Side-chain swaps in a minibinder against a PepSY-like protein

The target was a PepSY-like domain-containing protein from Ohtaekwangia sp.

Target sequence: MKLSPVLLTSTLAVGVLCCGHHHKAKIPAGARQTLHTLYPKVSRASWKIEDGNYEASFHYEGKEASLVLTADGVLLEKEIEIPRSALPAAVLTILRQDYADYTLEEAAILESDGVVRYEAEVEDEDHKIDLIFDADGHLYKKEEKERDED

Starting binder sequence: QDLEEIRDALQGFDTPTLRQFLRDQQRAVFDLLEEMQKNGGQDNEEVEREIERRKEIIAIVRRILRRRRRQ

All structures and binding outcomes described here were predicted by computation, and none came from an experiment.

The first step swapped D to N at position 31, in the binder's second helix. Under this swap, predicted affinity moved downward, and the starting design remained the parent sequence. D31 had formed a salt bridge with target R96, whereas the variant could not be placed reliably on the target. Asparagine has nearly the shape of aspartate, so the missing negative charge was the likely cause.

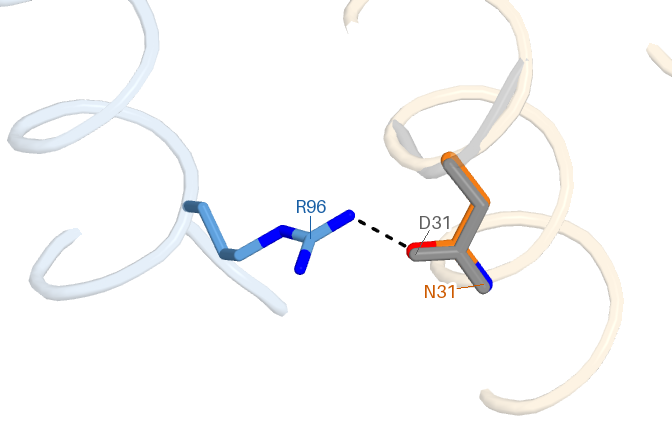
D to N at position 31 beside target R96, with the old side chain gray, the new one orange and target residues blue. In every panel, a dashed line is a polar contact in that particular model; the text counts only contacts that most of the models share.

Next came R to Q at position 66, in the third helix. There was reason to expect much weaker binding, and the swap was dropped. R66 had sat near target R147, a like charge, so removing it might have seemed helpful. Yet the variant had no dependable binding position, a result that the old contact did not explain.

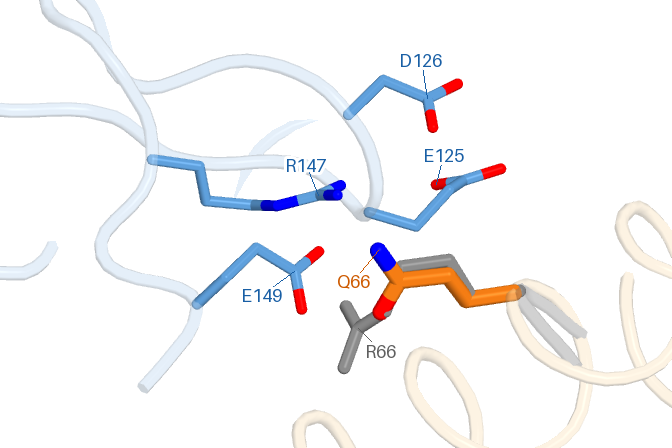
R to Q at position 66, overlaid on the parent's pose, with target E125, D126, R147 and E149.

The third step combined F to I at position 30, E to R at position 34 and R to N at position 69. Set against the parent sequence, the variant was far inferior in predicted binding and was discarded. F30 had rested against target L95 and R96, while E34 and R69 had formed salt bridges with target R96 and D126, respectively. No reliable complex emerged. The new arginine may have repelled target R96, but no swap could be blamed individually.

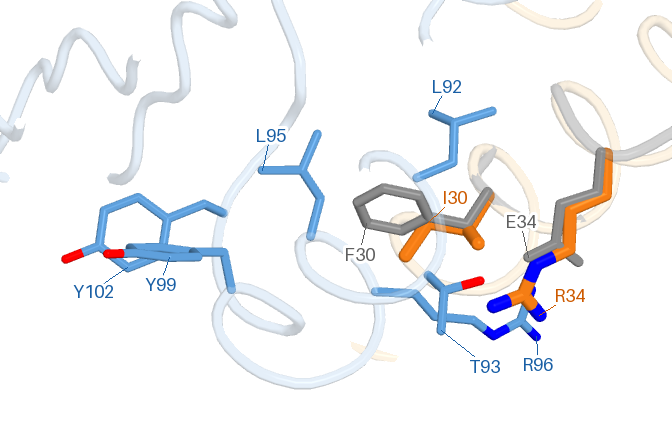
F to I at position 30 and E to R at position 34, overlaid on the parent's pose near target L92, L95 and R96.

Under E to I at position 34, in the second helix, predicted affinity moved upward, and this variant became the parent sequence. The position gave up its salt bridge with target R96 and settled against target L92, suggesting that nonpolar contact was worth more here than the charge pair. Elsewhere, binder R23 gained a salt bridge with target D101, and binder Q26 shifted its hydrogen bond from the backbone of target D101 to that of Y102.

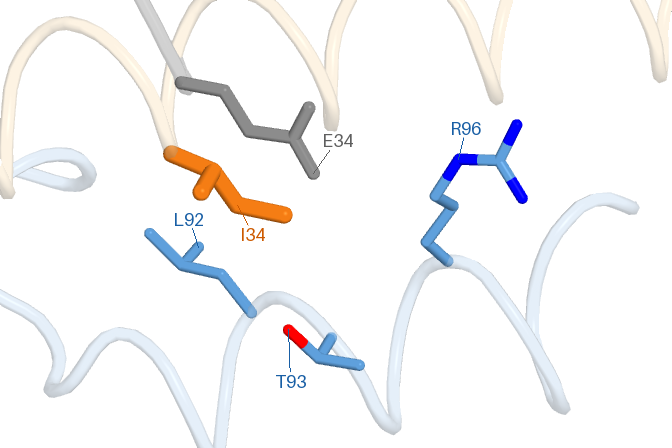
E to I at position 34, with target L92, T93 and R96.

Earlier in the same helix came R to Q at position 23. This was expected to make binding weaker, so R23 stayed. Arginine had lain against target D101 and paired with its charge, while glutamine offered only a hydrogen bond. A positive side chain appeared to suit this acidic neighbor better.

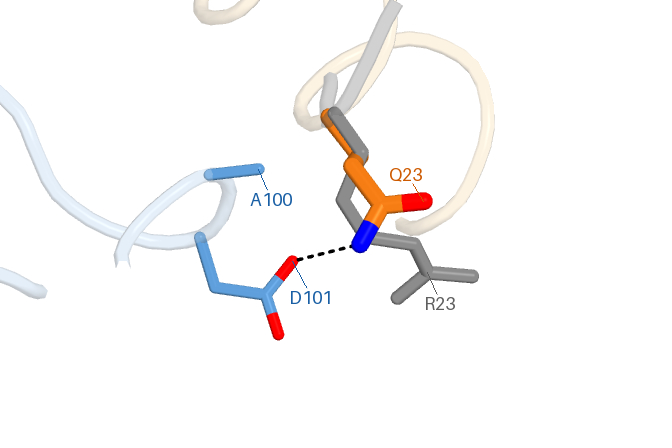
R to Q at position 23, with target A100 and D101.

The sixth step joined I to L at position 34, R to E at position 63 and R to Q at position 70. Its modelled binding was inferior to that of the parent sequence, which was retained. L34 reached target A89 and L92, but binder Q37 lost contact with target S85, P88 and L92. Positions 63 and 70 had no steady partner before or after. Either the disturbed packing or the loss of positive charge could have mattered.

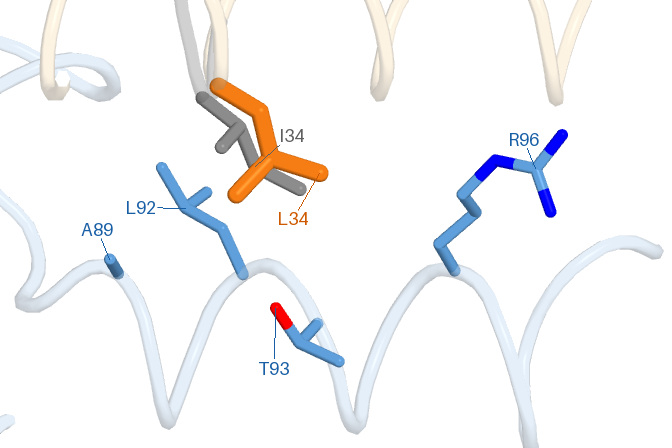
I to L at position 34, with target A89, L92, T93 and R96.

Under Q to R at position 26 together with Q to N at position 37, computed affinity rose, and both swaps entered the parent sequence. R26 kept a hydrogen bond to target T103, bonded to the backbone of target D101 and reached target E125 for a salt bridge. Q37 had leaned against the target, whereas the shorter N37 made hydrogen bonds to the backbone of target S85 and L87. Both looked useful, though this step could not separate them.

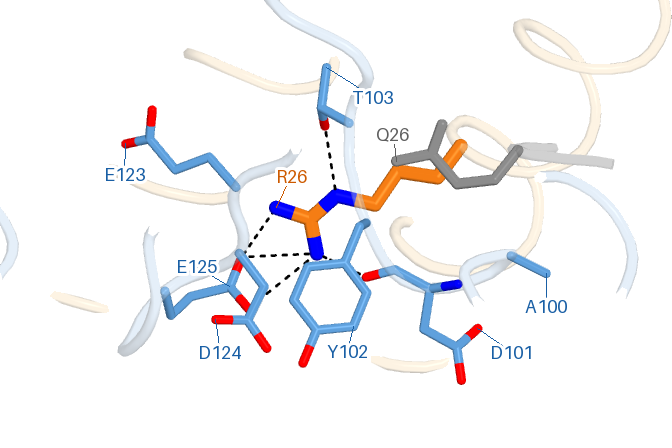
Q to R at position 26, with target D101, Y102, T103 and E125.

The next swap was E to L at position 52, in the third helix. There was reason to expect far weaker binding, so glutamate was kept. E52 had formed a salt bridge with target R84, and leucine found no lasting contact. Binder K55 and R62 gained interactions, but these apparently could not replace the charge pair.

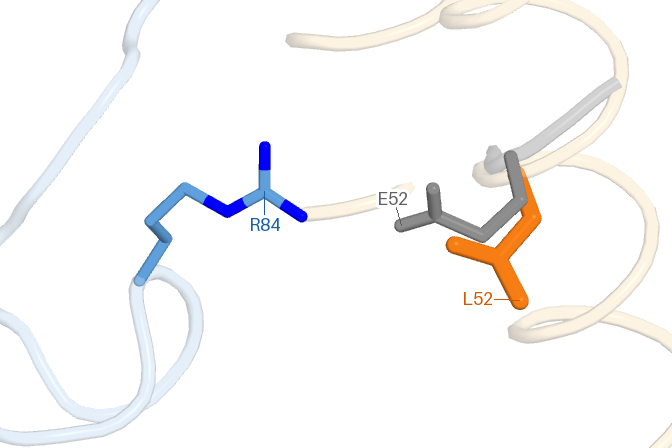
E to L at position 52, with target R84.

A variant with L to Y at position 22 and F to M at position 30 was set against the parent sequence, predicted to bind less well, and left behind. Position 22 only grazed the target with either residue. M30 kept contact with target R96 and L104 but exchanged L95 and A100 for L92. Binder R26 also lost its hydrogen bond to target T103 and its salt bridge with E125, a plausible indirect cost.

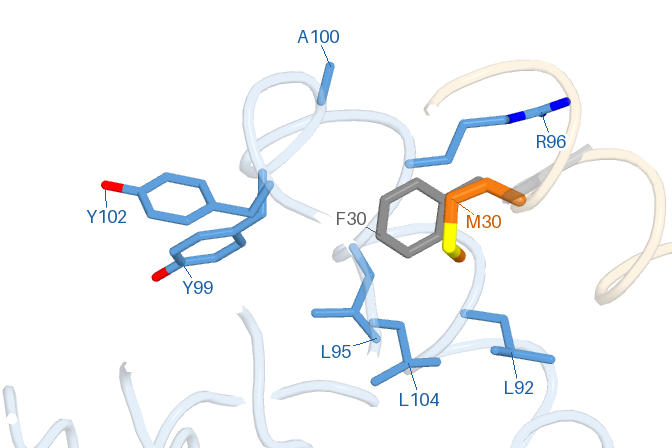
F to M at position 30, with target L92, L95, R96, A100 and L104.

Under D to E at position 31, predicted affinity did not move appreciably, and the parent sequence kept D31. The longer glutamate still formed the salt bridge with target R96. Read alongside the asparagine swap, this suggested that negative charge mattered more here than exact length.

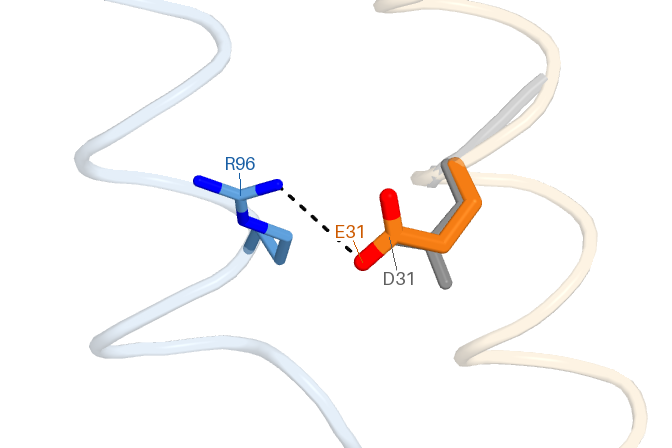
D to E at position 31, with target R96.

The eleventh step made R to Q at position 26, N to Q at position 37 and V to L at position 47. Binding was expected to be weaker, and none was adopted. Q26 lacked the salt bridge with target E125, and Q37 merely brushed the target, without the bonds to its S85 and L87 backbone. Position 47 made no steady contact either way, so undoing the seventh step was the likelier cause.

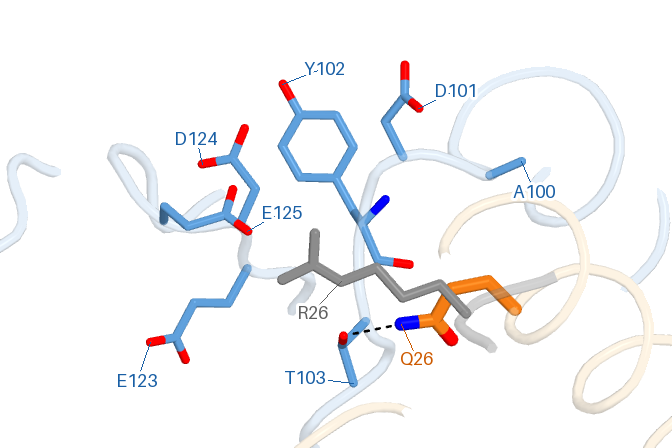
R to Q at position 26, with target A100, Y102, T103 and E125.

Then L to V at position 22 was paired with R to L at position 27. Predicted binding was about level with the parent sequence, which stayed in place. V22, like L22, only skimmed target E125. L27 still lay against target R96 and A100, shedding both a salt bridge with target D101 and a like-charge encounter with R96. Those effects may have offset each other, especially as binder R23 took over the salt bridge.

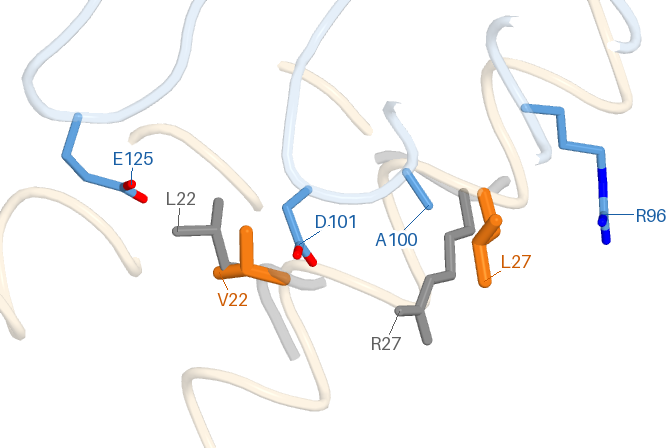
R to L at position 27 and L to V at position 22, with target R96, A100, D101 and E125.

Under R to H at position 26 and R to N at position 27, modelled affinity fell sharply, and the pair was rejected. H26 made hydrogen bonds along target A100 to T103 but had no salt bridge with target E125. N27 touched target R96 while losing A100 and D101. Removing both positive charges beside this acidic patch may have cost more than the hydrogen bonds returned.

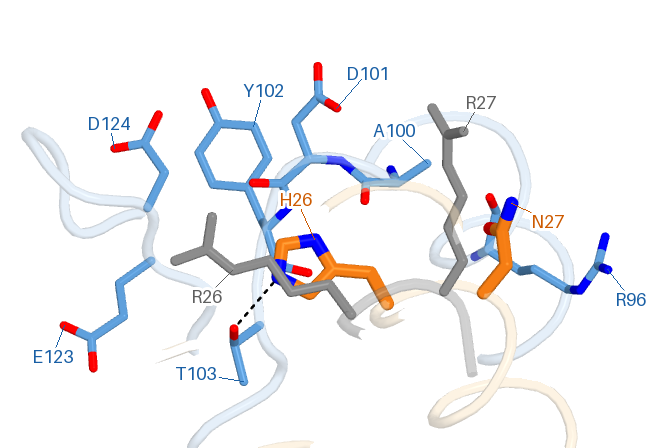
R to H at position 26 and R to N at position 27, with target R96, A100, D101 and T103.

The following swap was L to W at position 33, in the second helix. There was reason to expect weaker binding, so leucine remained. Tryptophan kept the contacts with target R84 and S85 and extended to L92 and L104. However, binder R27, F30 and I34 lost interactions with target D101, A100 and R96, respectively. The bulky ring may have gained its contacts by displacing its neighbors.

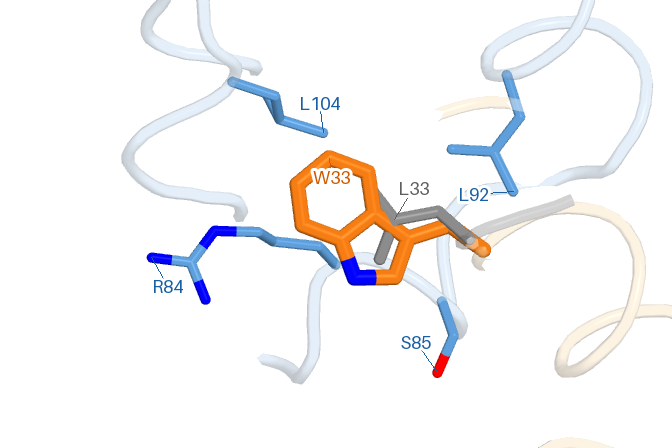
L to W at position 33, with target R84, S85, L92 and L104.

When N to Q at position 37 was set alone against the parent sequence, its predicted binding was inferior, and N37 was kept. Glutamine touched target S85, A89 and L92 but made no hydrogen bonds to the backbone of S85 and L87. Both side chains end in an amide, so this isolated swap pointed to length: an extra methylene probably put the amide out of register.

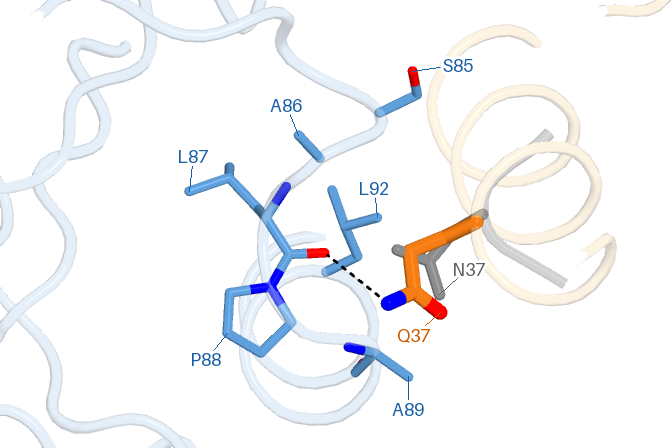
N to Q at position 37, with target S85, L87, A89 and L92.

The sixteenth step combined R to K at position 23, F to I at position 30 and K to M at position 55. Under these swaps, predicted affinity moved upward, and all three joined the parent sequence. K23 stayed against target D101, and I30 had a smaller footprint, on target R96. M55 rested on target T103, giving up lysine's salt bridge with target E105 but also its closeness to the positive R84. Binder R62 took over the pairing with target E105. Relief of repulsion was plausible, although no swap was isolated.

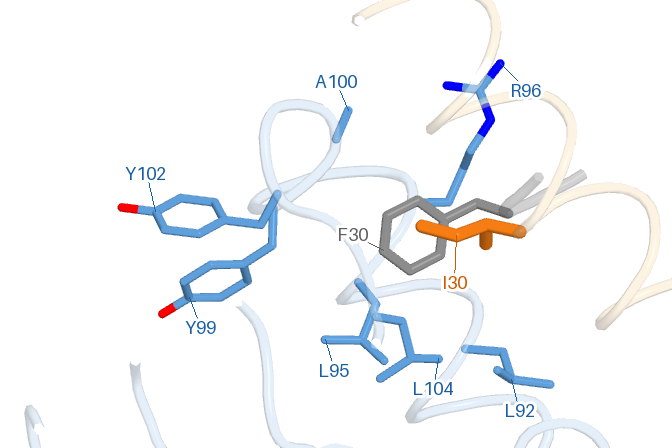
F to I at position 30, with target L95, R96, A100 and L104.

Next were R to K at position 26, R to V at position 27 and L to E at position 33. Binding was expected to be neither stronger nor weaker, and the parent sequence was unchanged. K26 preserved the salt bridge with target E125 but lost the hydrogen bond to T103, and V27 scarcely reached target R96. E33 added a salt bridge with target R84 and a bond to the S85 backbone. Gains and losses may have balanced.

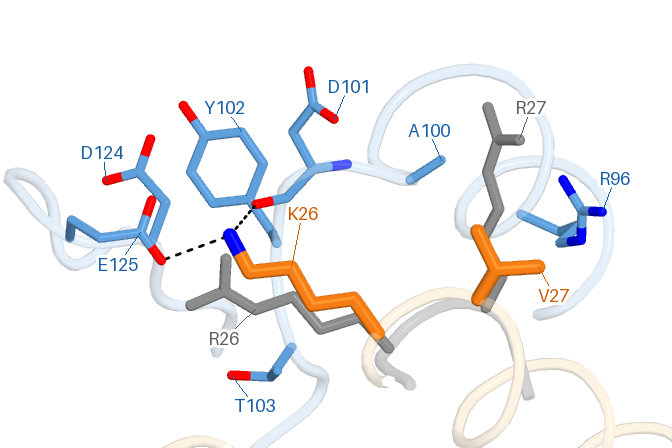
R to K at position 26 and R to V at position 27, with target R96, D101, T103 and E125.

A variant with I to W at position 30 and R to Y at position 69 was essentially indistinguishable from the parent sequence in computed binding and was not carried forward. W30 spread across target L95, R96, Y99, A100, L104 and V122 and bonded to the backbone of Y99 and Y102. Meanwhile, binder position 69 lost its salt bridge with target D126. Either these changes cancelled or neither mattered much.

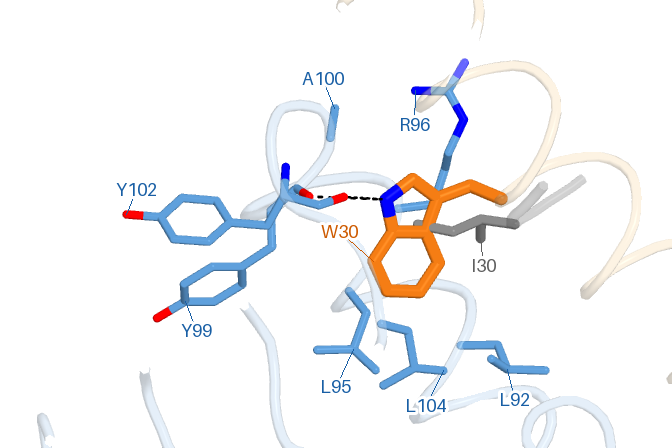
I to W at position 30, with target L95, R96, Y99, Y102 and L104.

Under R to I at position 27, predicted affinity rose, and the swap was kept. Like arginine, isoleucine lay against target R96 and A100, but it brought no positive charge near R96. Binder R27 had already lost its salt bridge with target D101 in the sixteenth step, so its charge probably had little left to offer. That could explain why the earlier variant with leucine here had only broken even.

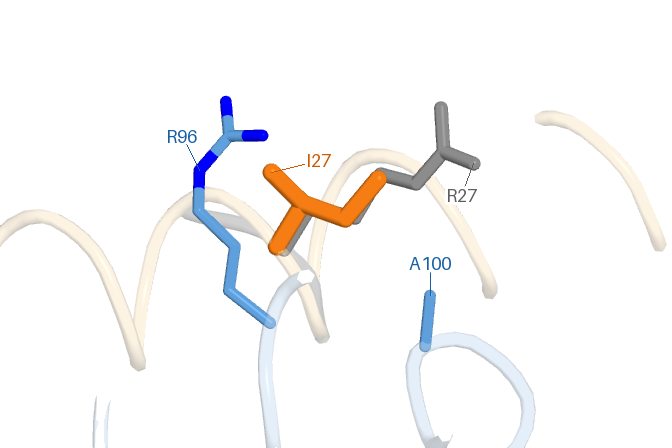
R to I at position 27, with target R96 and A100.

This was the best design overall, predicted to bind far better than the start. It differed from the starting binder by carrying K23, R26, I27, I30, I34, N37 and M55.

Final binder sequence: QDLEEIRDALQGFDTPTLRQFLKDQRIAVIDLLIEMNKNGGQDNEEVEREIERRMEIIAIVRRILRRRRRQ

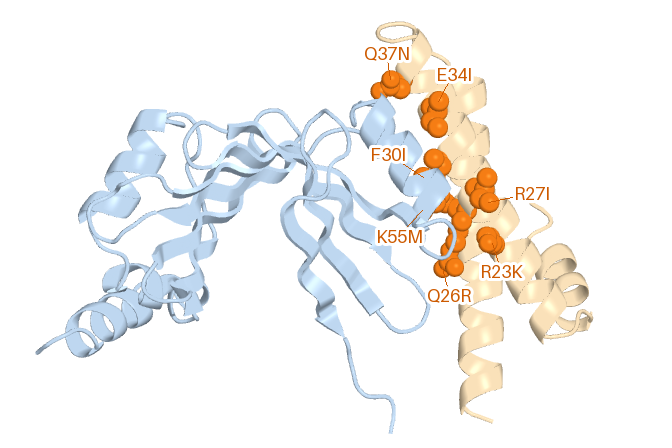
The whole final complex, with the target pale blue, the binder pale orange and side chains that differ from the start as orange spheres.

The predictions favored a binder whose second helix laid nonpolar side chains against target L92, A100 and R96, with isoleucine at positions 27 and 34 each supported by a single swap. Around that patch they favored an acid at 31 for target R96, asparagine at 37 for the target backbone at S85 and L87, and a positive residue at 23 near target D101. A long positive side chain at 26 reaching target E125, isoleucine at 30 and methionine at 55 were favored only within combined swaps.

On the third helix, the predictions favored keeping E52 and R66, although neither had a steady contact in the final model. Binder R62 and R69 paired with the target's acidic E105, E123, E125 and D126, but were never tested alone. The swaps they argued against were a neutral amide at 23, 31 or 66, leucine at 52, a bulky tryptophan at 33 and a longer amide at 37. Matching charge and side-chain length appeared to count for more than simply adding contacts.